# Supplementary Note: Sequence changes in a nanobody facing a charged helical site on an actinomycete integrase

## The chemical problem

The target is an integrase from Actinomycetes, an enzyme of the family that inserts one DNA segment into another; the sequence used may be only one domain of it. The site presents two kinds of surface side by side. One helix carries P27, V28, R30, A31, R34, H35 and E38, so greasy patches alternate with two arginines and an acid. Beside it, D94 and L95 lead into a loop with D96 and L97, and G67 and R69 lie close by. A binder here must answer positive and negative charge within a few residues while still covering small hydrophobic surfaces.

All structures and outcomes below were computed by a structure prediction model, not measured, and real binding may differ.

Target sequence: MASYYRRKNGQPVLPRWQHPALTATDPVLRAAARHAQELDQAHDWNPSTTRCVLDGLIMVLTGLPAGERVPLSEVRARPHRWVSRPRLVEVLTDLDLLHDDSIPAIRSWVDHVTSHLTPGFINPVRQWLLVLLDGDTRSRPRSASSIHVYFSCVRPFLDDWVARYDHLREVTRSDIGAALGPLSGSRRATTTNAMRSLYRHQIHRRRRAPARRRTRPGTQPRSRLKSSRNPPEKGTGA

The binder is a nanobody, numbered sequentially along the chain shown. Starting design: DVQLVESGGGLVQPGGSLRLSCAASESIAGIKALAWYRQGPGEQRELVAVITRSGNTEYADSVKGRFTISRDNAKNMVYLLMSNLRPEDTAVYYCNRLNNTPWGQGTQVTVSS

The two are predicted to dock like this:
């Protein structure tokens, strides 16, 4: 647990604790800097890490209005300081000074990635991704990174299916099996989870359709009641 | 979710003292930073004092040496002892974490001769 800093007269000198953030006129910045000092002492940070964190605190807290929070996107935009970003985020989070603004970005991303699909796929896939984000009565919300991974896993097969089908509802369990067959290892496992999520979402949507009784046995082919009707692809607003 | 309710404000003469109290609806022991803010008439809300879980305190320059923030984790209370009050200390005082939502009603402090 030794500090790398040298000490005066054989005792440690702590020059990183002469940093301008510790004597700033802004009491929020001073409090954040002291908290960073406490984390450094508790976790024995590298001295350059501590300096980077304190520099980062000055950069993100200077001029911040009282009661406002630093957007996570601003912390992520800092070039060449990524090694200290987790520490900077930790300090800001511990003091309730961080605003995670990534949720609006993922909604924009959902709109972007689904816009490349054909009309019969746009709305069902968008709704699936939004259920992953927001959760529903049957599922908890997922992280943005998890949602990106799920879509990435199914995207190649969506590209194939849009060439063959008019609507996502036409994708069968057999189609999913064929997609998973060539895969192995962790890629297959993750893609299987994503496909199950997508397929269960699609089945759940079908059960809301008024075409058949909810308790009816699955032997009545949807083609008899649904052969002339694919659900119309609806616009993004619904 | 922690609700924070301010009290102890009032009318006081210049040079006087007041102690503001902030009662929390649940334990504050895990809250790493608690603060007092104030907002004067027509002004933006400003931070007055902050106290961390470890007991470190920081103050706005305008109140340093006159105000003292403290926390009592056993009673779930945050305090602001205000001494040598000046007319410019007139404001609604708010207790909160270092974030801006939700704000309580605050407690009015008026320093007037």
């Amino acid at each position: 647990m030794a500090s790398y800093y040298r000490r005066k007269n054989g005792q440690p000198v702590l020059p990183r604790w002469q940093h301008p953030a510790l004597t700033a006129t802004d009491p929020v910045l001073r409090a954040a800097a002291r908290h960073a000092q406490e984390l450094d002492q508790a976790h024995d940070w590298n001295p350059s890490t501590t300096r980077c964190v304190l520099d980062g605190l000055i950069m993100v807290l200077t001029g911040l209005p009282a009661g406002e929070r630093v957007p996570l996107s601003e912390v992520r935009a800092r070039p060449h300081r990524w090694v200290s970003r987790p520490r900077l985020v930790e300090v800001l989070t511990d003091l309730d000074l961080l605003h995670d603004d990534s949720i609006p970005a993922i909604r924009s991303w959902v709109d972007h990635v689904t816009s490349h699909l054909t009309p019969g796929f746009i709305n069902p896939v968008r709704q699936w991704l939004l259920v992953l984000l927001d959760g529903d009565t049957r599922s908890r919300p997922r992280s943005a990174s998890s949602i990106h991974v799920y879509f990435s896993c199914v995207r190649p097969f969506l590209d194939d299916w849009v060439a063959r089908y008019d609507h996502l509802r036409e994708v069968t369990r057999s189609d999913i099996g064929a997609a998973l067959g060539p895969l192995s290892g962790s890629r297959r496992a993750t893609t299987t989870n994503a496909m199950r999520s997508l397929y269960r979402h699609q089945i759940h949507r079908r059960r809301r359709a008024p075409a058949r009784r909810r308790t009816r046995p699955g032997t009545q082919p949807r083609s008899r009641l649904k052969s002339s009707r694919n659900p119309p692809e609806k616009g993004t607003g619904a | 979710d922690v609700q924070l309710v301010e009290s102890g404000g009032g009318l006081v003469q210049p040079g006087g003292s007041l102690r503001l109290s902030c009662a929390a609806s649940e334990s504050i022991a895990g809250i790493k930073a608690l603060a007092w803010y104030r907002q004067g008439p027509g002004e933006q809300r400003e931070l007055v004092a902050v106290i961390t879980r470890s007991g470190n305190t920081e103050y706005a320059d305008s109140v340093k040496g006159r105000f003292t923030i403290s926390r009592d984790n056993a009673k779930n209370m945050v305090y602001l002892l205000m001494s040598n009050l000046r007319p410019e200390d007139t404001a609604v005082y708010y207790c909160n974490r270092l974030n801006n939502t939700p704000w309580g009603q605050g407690t009015q402090v008026t320093v007037s001769s």

In the starting model, the binder's E58 bridged the target's R30 and R34, while K32 and R97 paired with D94 and D96. L47 covered P27 and V28, and L98 lay against L95 and L97. Each design below was compared with the working design, meaning the best found up to that point.

## The CDR3 tip and the CDR2 turn

The first design combined N99S and N100S, both in CDR3. N99 had made only slight contact with the target's G67, R69 and D96, and N100 had grazed G67. In our computational screen, N99S with N100S was predicted to strengthen binding, and the pair entered the working design. In the new model S99 rested on R69, and S100 lay against G67 with a hydrogen bond between the two backbones. A plausible reason is that the smaller serines let the loop sit closer to the glycine, though the two changes were not separated.

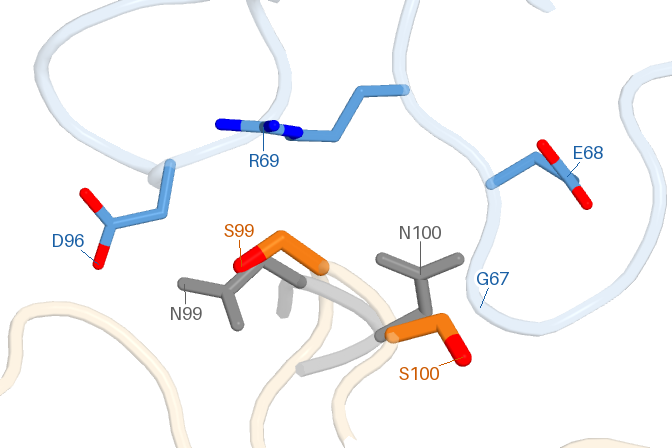
Close-up of N99S and N100S near target residues G67, E68, R69 and D96, with the old side chains gray, the new ones orange and the target blue. Throughout, dashed lines are the polar contacts of just the one model drawn; the discussion ignores those that don't recur across predictions.

The second design changed CDR2 through S54K and N56Y. S54 had just reached the target's E38; N56 lay against R34 and hydrogen-bonded to E38. The effect of S54K with N56Y on binding was predicted to be strongly negative, so the working design stayed as it was. The model no longer placed the binder with confidence, leaving no new contacts to interpret. Both replacements are much larger than the originals, and crowding is a possible cause, but the blame cannot be divided between them.

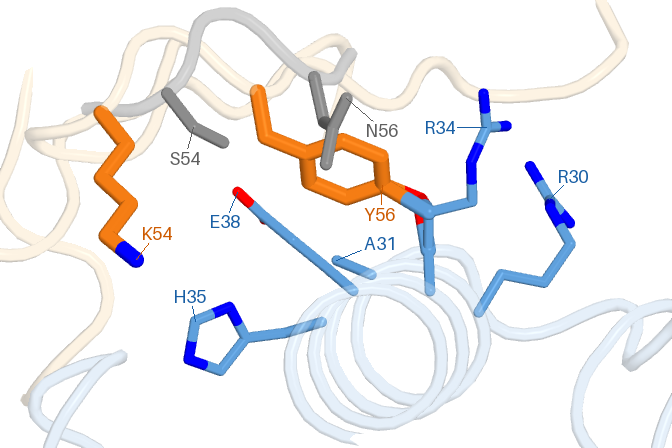
Close-up of S54K and N56Y near target residues R30, A31, R34, H35 and E38.

The third design, L98I, returned to CDR3, where L98 packed against the target's L97. Against the working design, L98I likely ties on binding, according to the model, and it was not adopted. I98 touched V28 as well as L97, and the side chain of S99 gained a hydrogen bond to the backbone of D96. Isoleucine is as greasy as leucine and similar in size, which probably explains why so little changed.

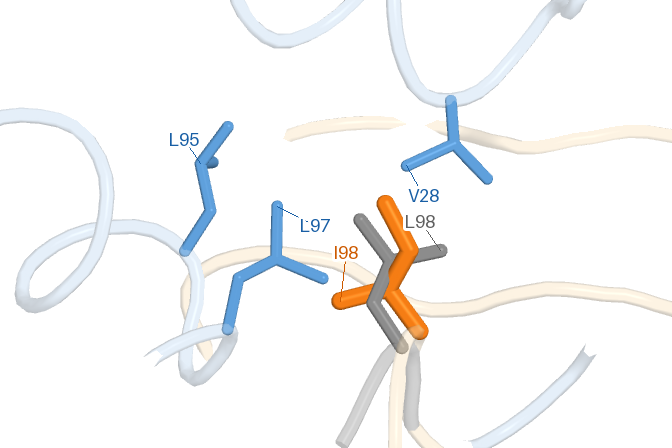
Close-up of L98I near target residues V28, L95 and L97, with the old binder laid onto the new pose.

## The CDR2 strand along the arginine helix

The fourth design, Y59L, altered a CDR2 residue whose listed contact was a hydrogen bond from its own backbone to the target's R30. For Y59L, relative to the working design, predicted binding persisted essentially unchanged, and tyrosine was kept. L59 made the same backbone hydrogen bond. Because that contact does not depend on the side chain, losing the aromatic ring and its hydroxyl probably cost little.

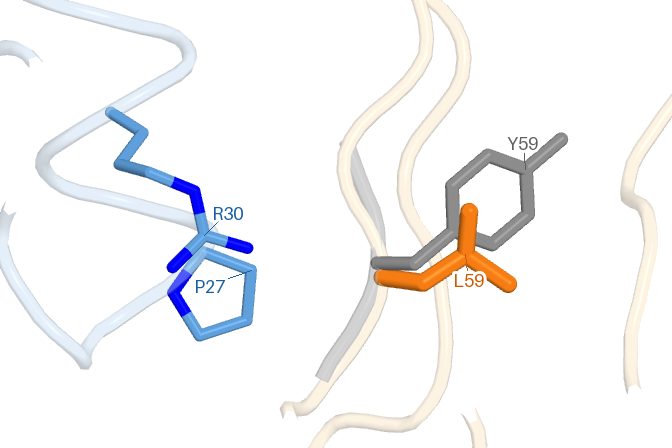
Close-up of Y59L near target residues P27 and R30.

The fifth design, R53T, changed a CDR2 residue that had no steady contact with the target. R53T was predicted to strengthen binding to the target, and it joined the working design. T53 touched nothing steadily either. The model did show S99 hydrogen-bonding through its side chain to the backbone of D96, but that had also appeared with L98I, without a gain. The contacts therefore do not account for the improvement.

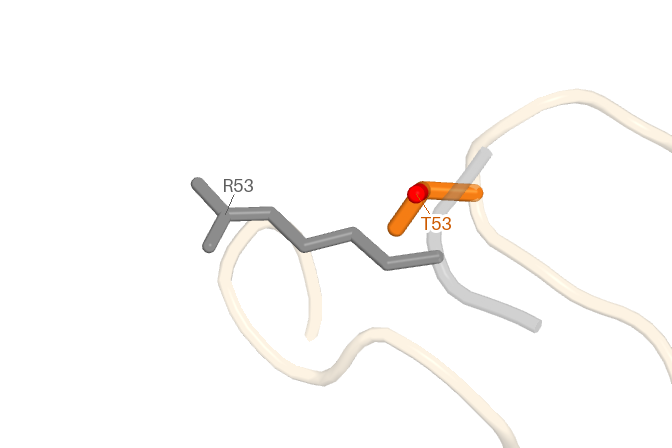
Close-up of R53T, with no target residue close enough to be drawn.

The sixth design, E58R, reversed the charge at the centre of CDR2. E58 had formed salt bridges with the target's R30 and R34 and packed over P27, R30 and A31. In our computational screen, E58R was predicted to weaken binding by a large margin, so glutamate stayed. No confident placement remained. As the only change made, it points to a likely cause: arginine gives up both salt bridges and sets a positive charge against two others.

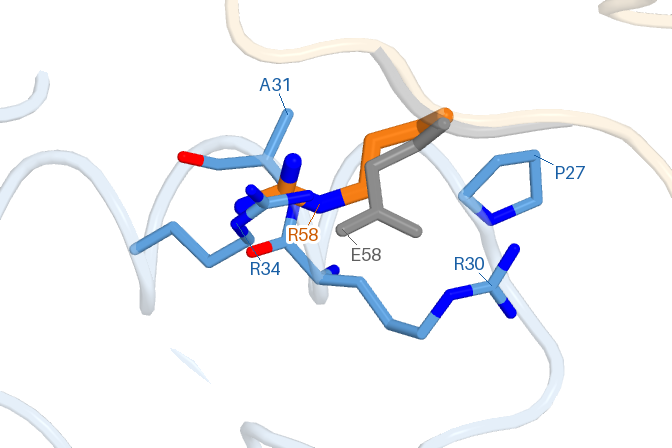
Close-up of E58R near target residues P27, R30, A31 and R34, with the variant laid onto the earlier design's pose.

## The hydrophobic contacts and the loop at D96

The seventh design combined V50A, L98D and S99N. V50 had grazed P27 and A31, L98 had packed on V28 and L97, and S99 had rested on R69 while hydrogen-bonding to the backbone of D96. The effect of this trio on binding was predicted to be strongly negative, and the working design was retained. The binder again lost its confident placement. Aspartate's charge is poorly suited to the greasy pocket between V28 and L97, a likely contributor, though the other two changes may share the blame.

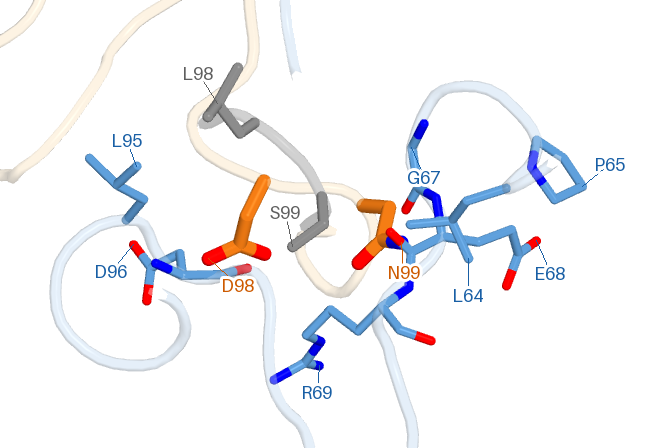
Close-up of L98D and S99N near target residues L64, P65, G67, E68, R69, L95 and D96, with the variant laid onto the earlier design's pose.

The eighth design paired I31F in CDR1 with S99T. I31 had made marginal contact with D96; S99 had the contacts just described. Against the working design, I31F with S99T likely loses on binding, and by a wide margin in the prediction, so neither change was kept. F31 had no steady contact, and T99 lay against R69 and D96 without the hydrogen bond to the D96 backbone. That missing bond may matter, but the pair does not show which change did the harm.

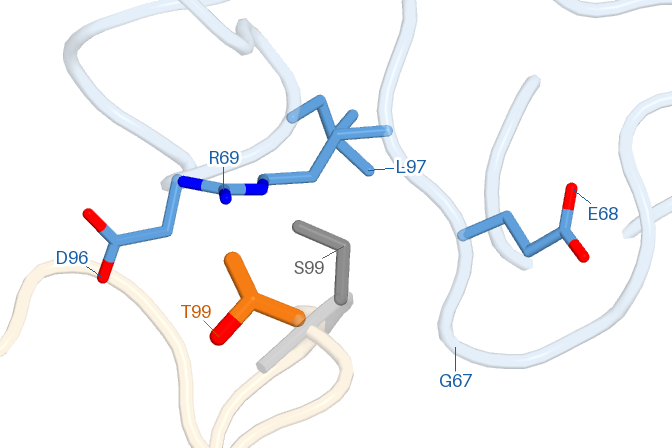
Close-up of S99T near target residues G67, E68, R69, D96 and L97.

The ninth design brought together G30S and L34M in CDR1 and T57I in CDR2. None of the three original residues had a steady contact with the target. For this trio, relative to the working design, predicted binding improved, and all three changes were taken up. S30, M34 and I57 made no steady contacts either. The contacts offer no explanation; an indirect effect on the binder's own loops is possible, but nothing here tests it.

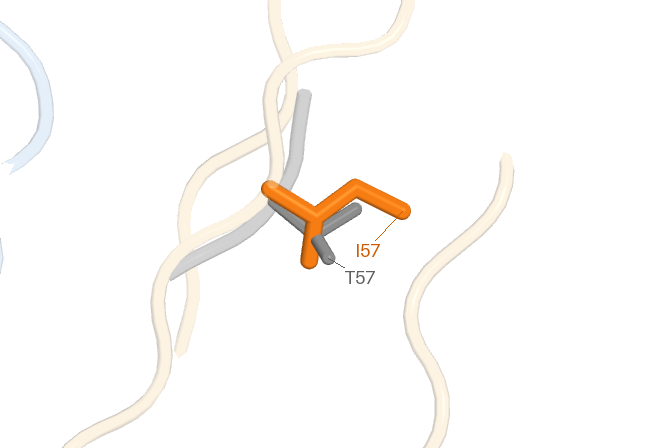
Close-up of T57I, with no target residue close enough to be drawn.

The tenth design joined I31V with S99N. In the updated working design, I31 still only grazed D96, whereas S99 packed on R69, hydrogen-bonded to it, and also bonded to the D96 backbone. I31V with S99N was predicted to weaken binding to the target greatly, and the working design did not change. V31 kept its slight contact, but N99 held only loose ones with G67, R69, D96 and L97. K32 gained a salt bridge with D94 yet no longer packed on H35 and L95, and the backbone bond between S100 and G67 vanished. The bulkier asparagine may have disturbed the loop, although I31V was also present.

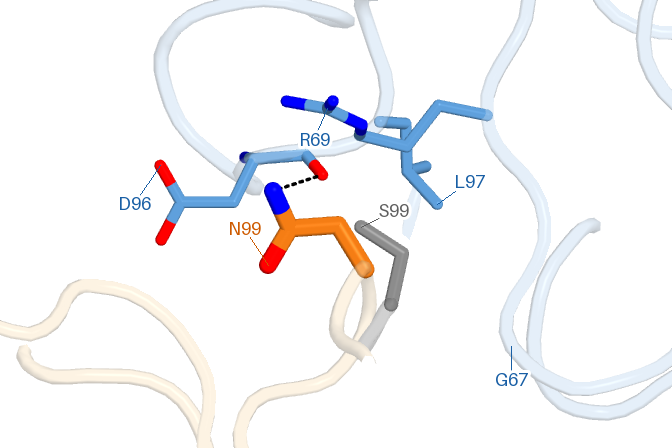
Close-up of S99N near target residues G67, R69, D96 and L97, with the old binder laid onto the new pose.

## Charge and polarity across all three loops

The eleventh design combined K32T, E58A and S100D. K32 had packed on H35, D94 and L95; E58 had bridged R30 and R34; S100 had shared its backbone hydrogen bond with G67. In our computational screen, this trio was predicted to weaken binding severely, and it was set aside. No confident placement survived. K32T and E58A both remove a charge that faced an opposite one, a likely part of the loss, though the three effects cannot be told apart.

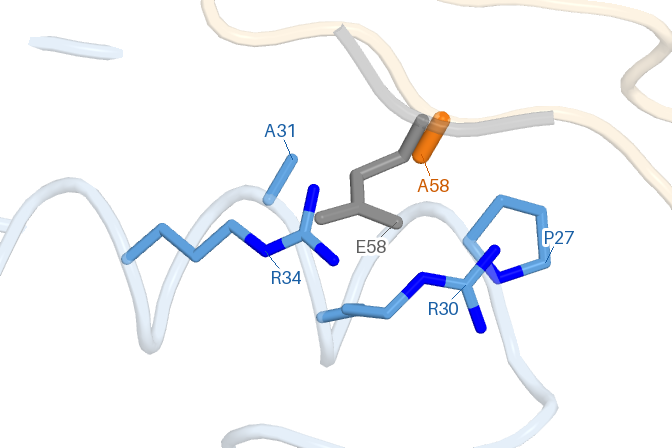
Close-up of E58A near target residues P27, R30, A31 and R34.

The twelfth design paired S54R with L98T. S54 had hydrogen-bonded to E38, and L98 had packed on V28 and L97. The effect of S54R with L98T on binding was predicted to be strongly negative, leaving the working design in place. Confidence in the placement was lost. Threonine is smaller and more polar than leucine, so weaker hydrophobic cover is one possible reason, with the bulk of R54 another.

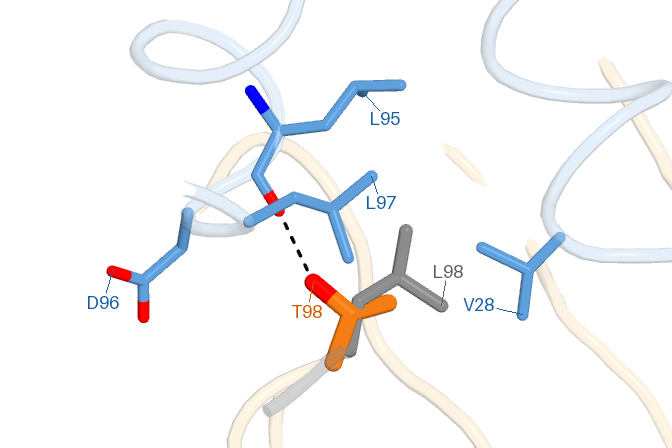
Close-up of L98T near target residues V28, L95, D96 and L97.

The thirteenth design joined N56D with S100T. N56 had packed on R34 and hydrogen-bonded to it and to the backbone of A31, while S100 had its backbone bond with G67. Against the working design, N56D with S100T likely loses on binding, again by a large predicted margin, and was not adopted. D56 formed a salt bridge with R34 but came close to the like-charged E38, and its bond to A31 was gone. T100 kept the backbone bond. Repulsion from E38 may have outweighed the new salt bridge, though S100T could also have contributed.

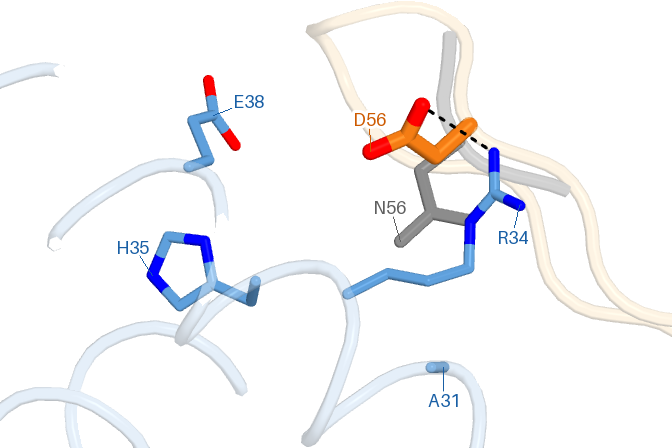
Close-up of N56D near target residues A31, R34, H35 and E38.

The fourteenth design, Y59V, revisited the residue whose backbone bonds to R30. For Y59V, relative to the working design, predicted binding held about level, and tyrosine stayed. V59 preserved the backbone bond, which fits the earlier inference that this side chain matters little.

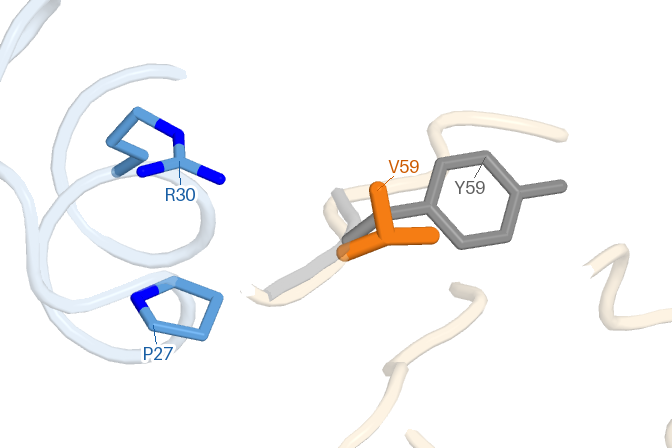
Close-up of Y59V near target residues P27 and R30.

The fifteenth design combined V50T, E58R and L98D. V50 had grazed P27 and A31, E58 had bridged R30 and R34, and L98 had covered V28 and L97. The trio was predicted to weaken binding to the target drastically, and the working design stood. No confident placement remained. E58R had been just as damaging alone, so its charge clash is probably enough to explain the loss; what the others added is unknown.

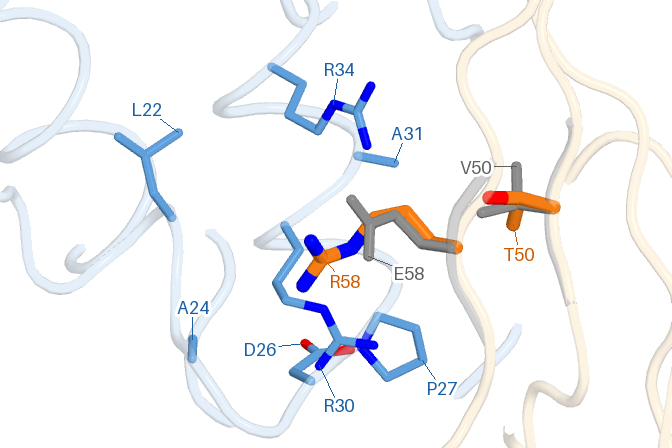
Close-up of V50T and E58R near target residues L22, A24, D26, P27, R30, A31 and R34, with the variant laid onto the earlier design's pose.

## The final interface and what this target wants

The best design overall was the one reached with G30S, L34M and T57I, which also carries N99S, N100S and R53T. It was predicted to bind far better than the starting design, with moderate confidence in its modelled interface.

Final design: DVQLVESGGGLVQPGGSLRLSCAASESIASIKAMAWYRQGPGEQRELVAVITTSGNIEYADSVKGRFTISRDNAKNMVYLLMSNLRPEDTAVYYCNRLSSTPWGQGTQVTVSS

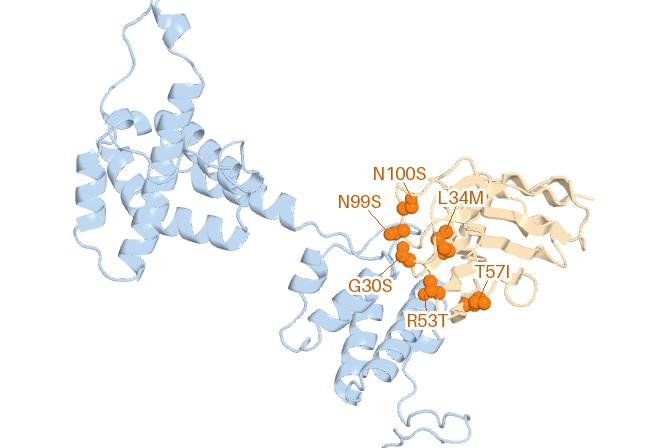
The whole final complex, with the target pale blue, the binder pale orange and the side chains that differ from the start shown as orange spheres.

The predictions favor, above all, an acid at position 58 facing the target's R30 and R34. Arginine there failed on its own, and alanine failed in company. Position 98 wants a greasy side chain against V28 and L97: leucine and isoleucine served equally, while designs with aspartate or threonine did badly, always alongside other changes. Serine looks best at 99, where it can reach R69 and the D96 backbone; asparagine and threonine both accompanied large losses. Serine at 100 suits the close approach to G67.

The evidence is less direct elsewhere. Keeping S54 and N56, small and uncharged beside R34 and E38, is the safer choice, since lysine or arginine at 54 and tyrosine or aspartate at 56 appeared only in failing combinations. K32, near D94, and R97, paired with D96, supply the positive charge that the acidic loop calls for, though R97 was never varied. Position 59 tolerates leucine or valine because its contact comes from the backbone. Finally, changes at 30, 34, 53 and 57 accompanied predicted gains without touching the target, a reminder that contacts alone do not explain every result.